User: The target is N-acetyl-beta-hexosaminidase from Streptomyces spectabilis, possibly a single domain of it: MDVHALRSALRASGVPDGYHWIEGVHEPVPTPPDFVYLRGDGQGAWEVGTYERGAWQPLARGLDEAEACRRMLRLLT
The starting antibody Fv is: VH: EVQLVESGGGLVQPGGSLRLSCAASGFNLSAYPIHWVRQAPGKGLEWVAAIRVYTGTTYYADSVKGRFTISADTSKNTAYLQMNSLRAEDTAVYYCSRGVPGDDSVVWGQGTLVTVSS VL: DIQMTQSPSSLSASVGDRVTITCRASQDVDDYLAWYQQKPGKAPKLLIYSATSLQSGVPSRFSGSRSGTDFTLTISSLQPEDFATYYCQQYKSYPDTFGQGTKVEIK

Computed backbone of the complex, before any changes:
């Protein structure tokens, strides 16, 4: 699963557009106050976490893209 | 369908305790912030508490700190509000709600009445 | 804590009137401001989020605006179903405080 397939799966599952954030694919504007996110670390790995009132809080780091996407999908569905 | 159902309200004496439940269906409760909001008869809305299950973080209004505890049981997809040392001014309809304002993010339950009276 | 000062506390209006309700935040809340409608015996219903964004299924006669820490809900042409109590809520910082409410009544 890649980030584009993740975006499609989250929408198909009814996850609100303002409650998920996927780097380079879906970055709601203005930034919502709370959401579950997936972002890269600039080193080829991925991080999944929660954004809460201005703070990025990692739940899992060092993931490959497919594992990060599966993790985020499980969290939100 | 996405739904929240509150239960556990009732009549209790001052100084007593009650536990409210907020049962979620149609979504994973742990994925979203869960809030309690109350409304005294004829009065406005008052935010009471929130929980962020993934981080274990809880937040409380000053009026309830030290007396109320918000929690969740992920295996039952249910949030709770434990209310101790109840006072007459805690008399209200208690709502639980999911998420923050946003397109289809916010879901409210129907409310459960708590009456604190001698 | 961020205080939300809502005005007026009540108003009387006729069907077809333009109605405005204001909220002032005691400090900056960015656009993290929502407007709710509540009818007796019902849970609140979200109308506006992010200060100006119309919630799905809400009629276009409802609109929100922001000037700094001042926020306005406008009903362009009041309808019979709009007689209700309206609340603003900031959700920038916990506690997610509400305004005191504005009761809109039939004249």
């Amino acid at each position: 699963m890649d980030v584009h397939a993740l975006r499609s799966a989250l929408r198909a599952s009814g996850v609100p557009d303002g409650y998920h954030w996927i780097e380079g694919v879906h970055e709601p504007v203005p930034t919502p106050p709370d959401f579950v996110y997936l972002r890269g670390d600039g080193q080829g790995a991925w991080e999944v976490g929660t954004y809460e009132r201005g703070a990025w809080q990692p739940l899992a780091r060092g993931l490959d893209e497919a594992e990060a996407c599966r993790r985020m999908l499980r969290l939100l569905t | 369908e996405v739904q929240l159902v509150e239960s556990g309200g009732g009549l209790v004496q001052p100084g007593g305790s009650l536990r409210l439940s907020c049962a979620a269906s149609g979504f994973n409760l742990s994925a979203y912030p869960i809030h309690w909001v109350r409304q005294a008869p004829g009065k406005g809305l008052e935010w009471v508490a929130a929980i962020r299950v993934y981080t274990g973080t809880t937040y409380y209004a000053d009026s309830v700190k030290g007396r109320f505890t918000i929690s969740a049981d992920t295996s039952k997809n249910t949030a709770y509000l434990q209310m101790n040392s109840l006072r007459a001014e805690d008399t209200a309809v208690y709502y639980c709600s999911r998420g923050v304002p946003g397109d289809d993010s916010v879901v409210w339950g129907q409310g459960t009445l708590v009456t604190v009276s001698s | 804590d961020i205080q939300m000062t809502q005005s007026p506390s009540s108003l009387s209006a006729s069907v077809g009137d333009r109605v405005t309700i204001t909220c002032r935040a005691s400090q900056d809340v960015d656009d993290y401001l929502a407007w709710y409608q509540q009818k007796p015996g019902k849970a609140p219903k979200l109308l506006i989020y992010s200060a100006t964004s119309l919630q799905s299924g809400v009629p276009s006669r409802f609109s929100g605006s922001r000037s700094g820490t001042d926020f306005t809900l406008t009903i362009s042409s009041l309808q019979p179903e709009d007689f209700a109590t309206y609340y603003c809520q900031q959700y920038k910082s916990y506690p997610d405080t509400f305004g005191q409410g504005t009761k809109v009544e039939i004249k």
Where do they meet?

Model: The site spans target loops (P16, Y19, T31 to P33, R53), strands (D34, T50, E52, Q57, L59) and helical L75 and L76. Antibody residues carry VH or VL, unmarked residues are the target's, and numbering is sequential along each chain. All structures and binding effects here are inferred by computation, not observed. Each step is compared with the parent sequence, the best design so far.

User: What does VH T55S do? This CDR-H2 threonine rests against Q57.

Model: Predicted affinity increases, and the change is kept. The serine and nearby VH T57 both form hydrogen bonds to E52. Dropping the methyl group may let the loop settle toward that carboxylate.

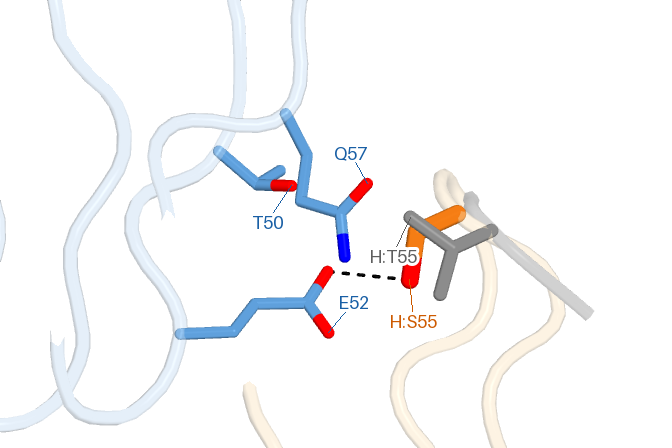
VH T55S near T50, E52 and Q57, with the old side chain gray, the new one orange and target residues blue. Dashes in these pictures mark polar contacts in a single prediction; some don't hold up in repeat predictions, and the text doesn't count them.

User: And VH D103N + VL Y94V? The CDR-H3 aspartate grazes P16, and the CDR-L3 tyrosine lies against R53.

Model: Computed binding goes down sharply. The asparagine reaches G18, Y19 and the D34 backbone, but the valine hardly meets R53, and VH Y54 loses its hydrogen bond to L75. Either change could be responsible.

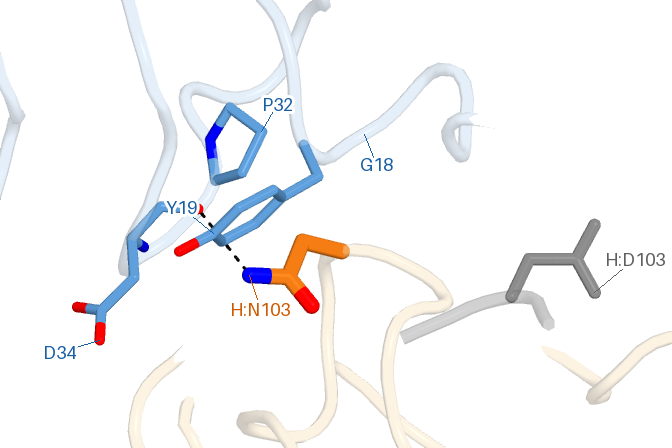
VH D103N near G18, Y19, P32 and D34, with the old binder overlaid on the new pose.

User: What about VH Y54I + VL D30S? The CDR-H2 tyrosine touches T50, L59 and L75 and hydrogen-bonds to the L75 backbone; the CDR-L1 aspartate has no lasting contact.

Model: The pair outperforms in silico and enters the parent sequence. Isoleucine retains T50 and L59, although both it and VH N28 now lack hydrogen bonds to L75. The serine stays clear of the target. An aliphatic side chain may fit this largely nonpolar patch better, though this step cannot separate the changes.

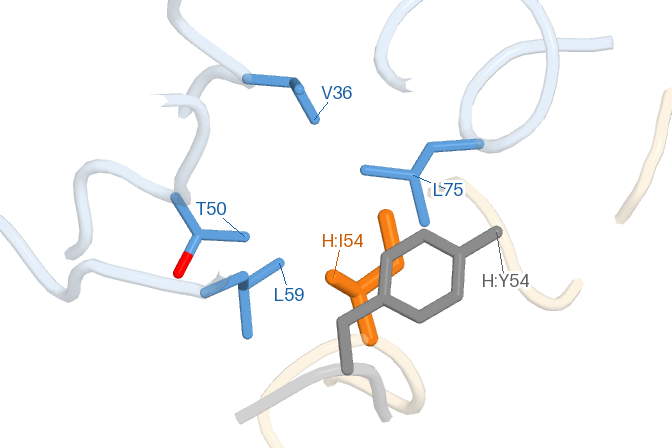
VH Y54I near V36, T50, L59 and L75.

User: Suppose we take VH N28T + VH I54Y? The CDR-H1 asparagine brushes L75 and T77, while the isoleucine sits on T50 and L59.

Model: That ranks lower. Threonine hydrogen-bonds to the T77 backbone and tyrosine to the L75 backbone, but VH R52 loses its hold on Y19, F35 and T50. The ring may be displacing that arginine.

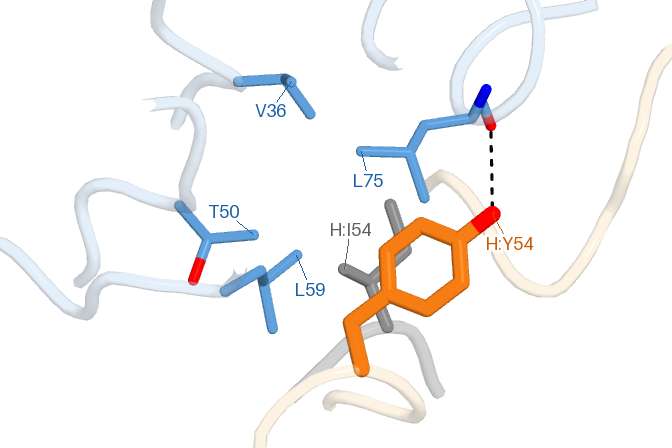
VH I54Y near V36, T50, L59 and L75.

User: And VH N28T + VH G99P? The asparagine again skims L75 and T77; the CDR-H3 glycine makes no regular contact.

Model: This is predicted to stabilize the complex, so both are carried forward. Threonine bonds to the T77 backbone. Proline stays off the target, yet VH V100 gains contact with P16 and VH P101 with P33, while VH R52 gives up a salt bridge to D34. A stiffer loop may help, but neither change is isolated.

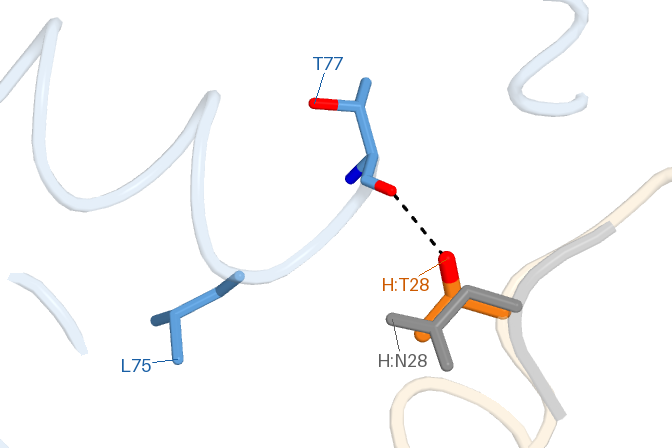
VH N28T near L75 and T77.

User: How does VH P33Y + VH S55P fare? The CDR-H1 proline leans on Y19, the serine on T50.

Model: Predicted affinity decreases steeply. Tyrosine contacts D34 and E52 instead of Y19, and the new proline still touches T50. VH T57 loses its E52 hydrogen bond and VH A31 leaves L76, suggesting that the added bulk or altered backbone shifts both loops.

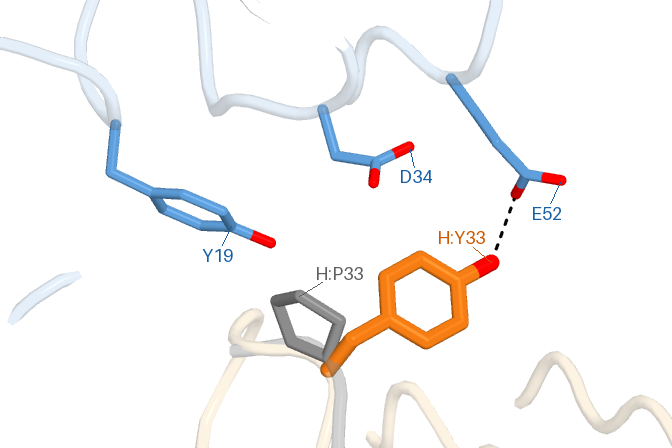
VH P33Y near Y19, D34 and E52.

User: What of VH T57R + VL Y91W? The threonine hydrogen-bonds to E52; the CDR-L3 tyrosine touches P33 and bonds to R53 through its backbone.

Model: The ranking is about level, so the parent sequence stays. Arginine forms a salt bridge with E52 and a hydrogen bond to Q57, while tryptophan preserves both tyrosine contacts. Each seems to fill its predecessor's role.

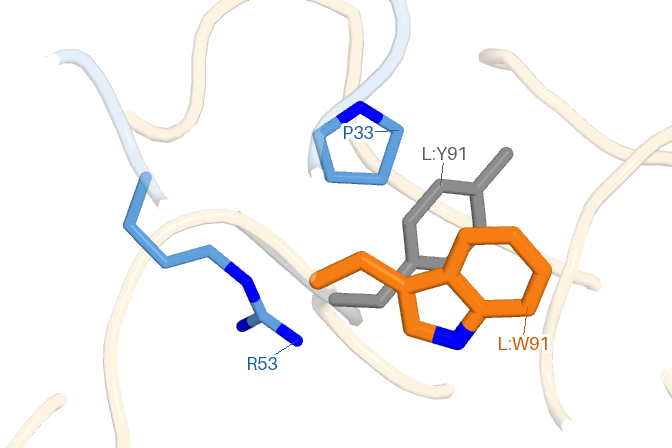
VL Y91W near P33 and R53.

User: And VH Y59R + VL D96G? The CDR-H2 tyrosine lies against E52 and hydrogen-bonds to it; the CDR-L3 aspartate forms a salt bridge with R53.

Model: The design underperforms in silico. Despite its charge, arginine scarcely reaches E52, and glycine cannot pair with R53. VH A31 and VH R52 also lose hydrogen bonds to Y19. Any of these losses could contribute.

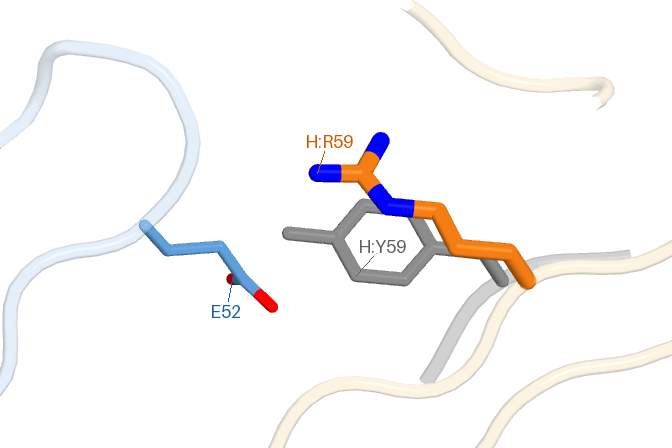
VH Y59R beside E52.

User: What happens with VL Y32G + VL D96N? The CDR-L1 tyrosine covers P32 and P33 and bonds to the T31 backbone; the aspartate pairs with R53.

Model: Computed binding goes down a long way. Glycine leaves the prolines uncovered, and neutral asparagine only grazes R53. Losing ring packing and a charge pair together probably explains it.

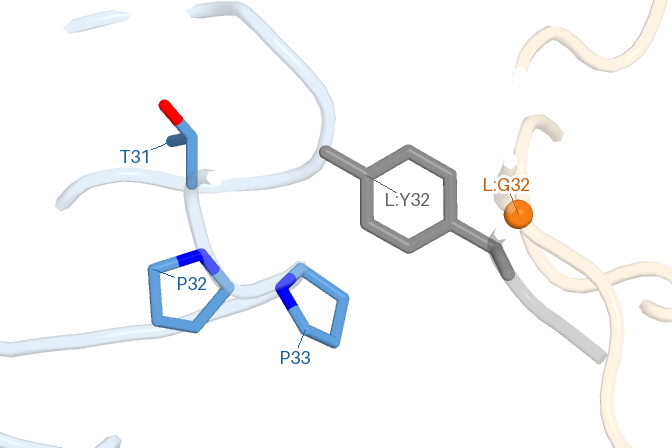
VL Y32G near T31, P32 and P33.

User: And VL K92Y alone? This CDR-L3 lysine just brushes R53.

Model: Predicted affinity holds roughly steady, and the change is not kept. Tyrosine is equally peripheral, which probably explains why swapping charge for a ring matters little.

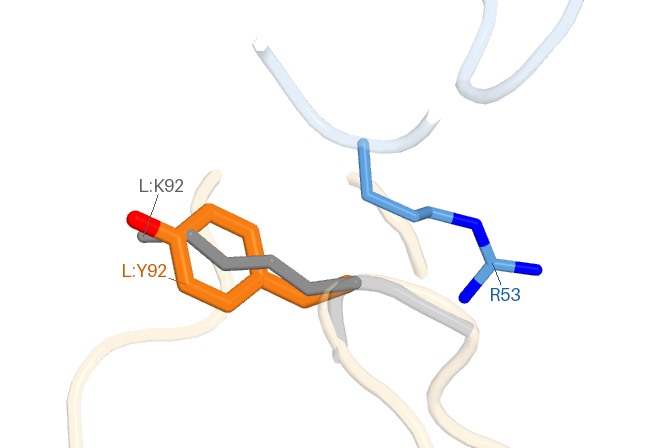
VL K92Y beside R53.

User: What about VH I54Y by itself? In the current parent sequence, isoleucine contacts T50 and L75.

Model: It is predicted to destabilize the complex. Tyrosine keeps both contacts and adds the L75 backbone hydrogen bond, but VH R52 loses its bonds to the F35 and Y51 backbones. This isolates the preference for isoleucine and suggests again that the ring disturbs the arginine.

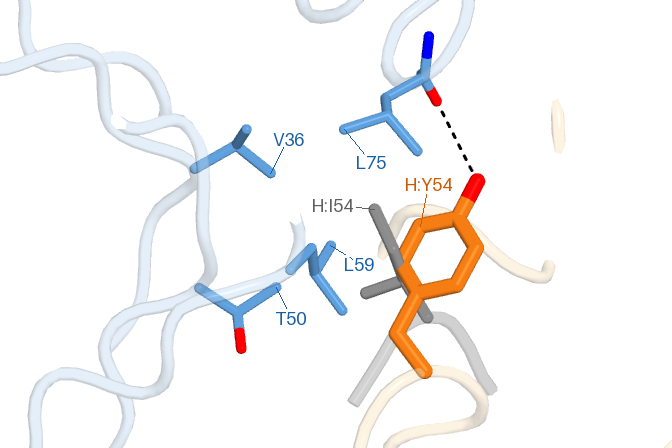
VH I54Y near V36, T50, L59 and L75.

User: How about VH P33E + VH V100L? The proline touches Y19, and the CDR-H3 valine touches P16 and Y19.

Model: It ranks far lower. Glutamate lands beside the negatively charged D34, leucine keeps only Y19, and VH P101 slips off P33. Charge repulsion and poorer packing are both plausible causes.

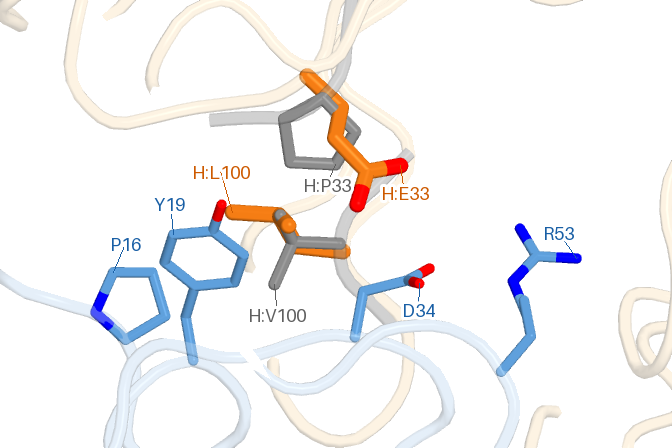
VH P33E + VH V100L near P16, Y19, D34 and R53.

User: And VH Y59H, where tyrosine packs against E52 and hydrogen-bonds to it?

Model: Computed binding is essentially unchanged, so tyrosine remains. Histidine packs less but keeps the hydrogen bond, which may be what matters here.

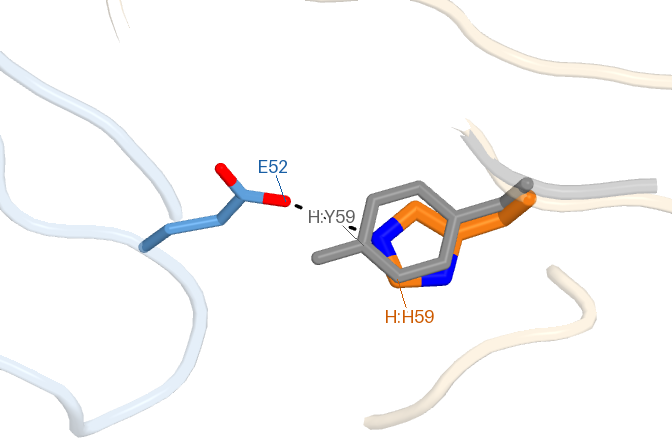
VH Y59H beside E52.

User: What does VH A31Y do? This CDR-H1 alanine sits against L76, and its backbone bonds to Y19.

Model: It underperforms badly in silico. The ring touches L75 and L76, but the backbone bond disappears, as do the hydrogen bonds from VH T28 to T77 and VH R52 to Y19. Tyrosine is probably too large for the loop to stay seated.

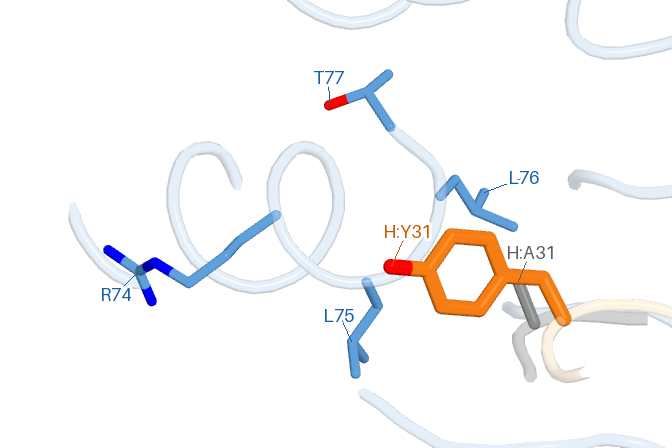
VH A31Y near R74, L75, L76 and T77.

User: And VL Y94I, replacing the ring that lies against R53?

Model: It ranks about the same and is not adopted. Isoleucine still packs against R53, so an aromatic ring seems unnecessary. Valine made less contact, but its accompanying change clouds that comparison.

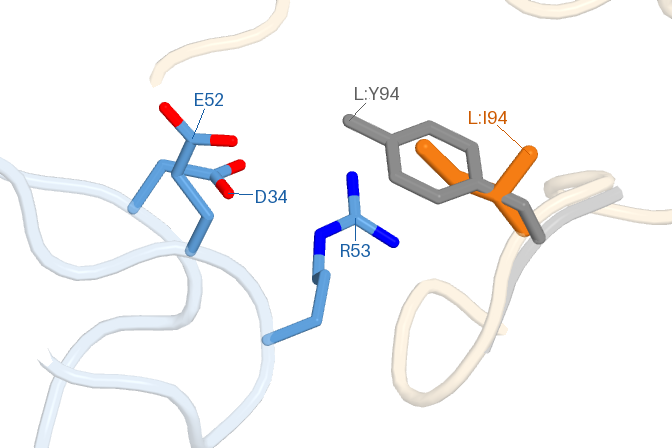
VL Y94I near D34, E52 and R53.

User: What about VH I54L, with isoleucine resting on T50 and L75?

Model: Predicted affinity hardly moves, and isoleucine stays. Leucine keeps T50 but not L75, while VH R52 gains a salt bridge to D34. Either aliphatic shape appears to fit.

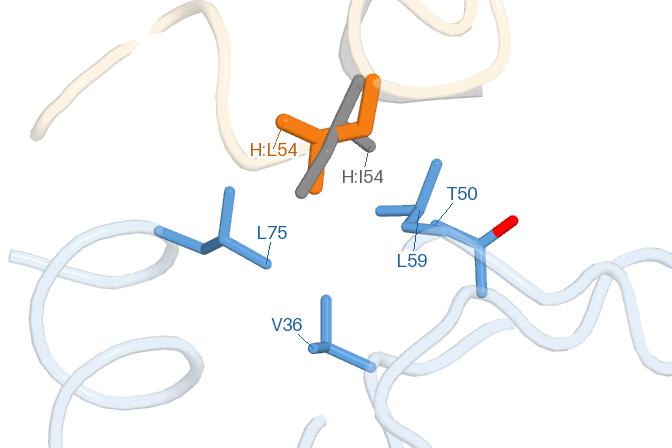
VH I54L near V36, T50, L59 and L75.

User: And VH Y32N + VL D96N? The CDR-H1 tyrosine contacts P16 and Y19; the aspartate pairs with R53.

Model: The pair ranks much lower. The modelled pose is too uncertain to assign new contacts. Removing a ring and a salt bridge may leave too little to anchor the antibody.

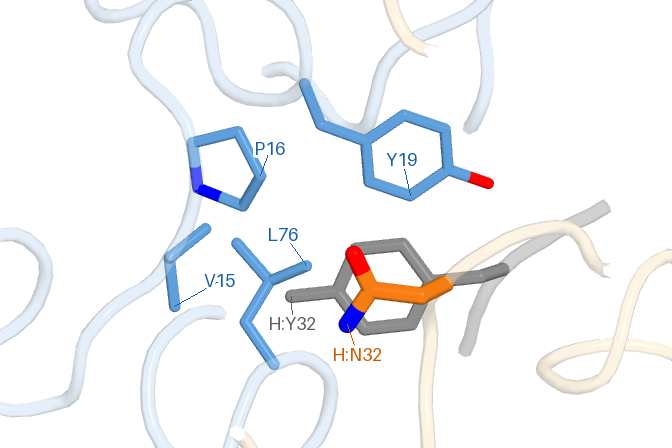
VH Y32N near V15, P16, Y19 and L76.

User: How does VH Y59W + VL D96N do? The tyrosine hydrogen-bonds to E52, and the aspartate offsets the charge of R53.

Model: Computed binding goes down heavily. Both new side chains make only glancing contact with those partners. Every step removing VL D96 ranks lower, which points to its salt bridge, although each includes another change.

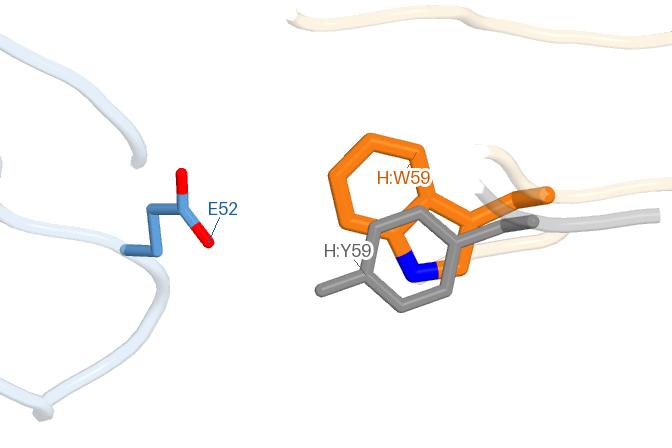
VH Y59W beside E52.

User: Which design is best overall?

Model: The one carrying VH N28T + VH Y54I + VH T55S + VH G99P + VL D30S. It ranks far higher than the start, with a confidently predicted interface: VH: EVQLVESGGGLVQPGGSLRLSCAASGFTLSAYPIHWVRQAPGKGLEWVAAIRVISGTTYYADSVKGRFTISADTSKNTAYLQMNSLRAEDTAVYYCSRPVPGDDSVVWGQGTLVTVSS VL: DIQMTQSPSSLSASVGDRVTITCRASQDVSDYLAWYQQKPGKAPKLLIYSATSLQSGVPSRFSGSRSGTDFTLTISSLQPEDFATYYCQQYKSYPDTFGQGTKVEIK

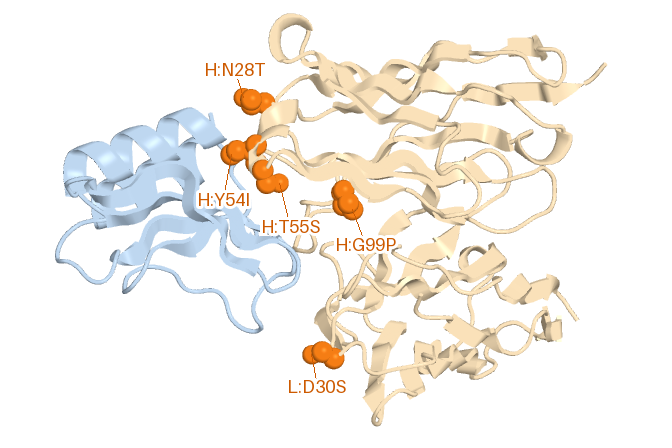
The final complex, with the target pale blue, the binder pale orange and side chains that differ from the start as orange spheres.

User: What does this target want from a binder?

Model: The predictions favor close packing around P16 and Y19 from VH Y32, VH P33 and VH V100, with small VH A31 beside L76. They favor VL Y32 and an aromatic residue at VL 91 against the target's proline loop, and acidic VL D96 opposite R53, flanked by tyrosine or isoleucine at VL 94.

Around E52, the preference is for hydrogen-bond donors at VH 57 and VH 59, with serine at VH 55. Isoleucine or leucine at VH 54 suits the T50 patch and appears to leave VH R52 free to reach Y19, E52 and the strand backbones. VH T28 and VH P99 are favored as a pair.

The predictions argue against tyrosine at VH 31 or VH 54. From paired changes, they also suggest avoiding bulk or negative charge at VH 33, loss of either tyrosine at position 32, and a neutral residue at VL 96.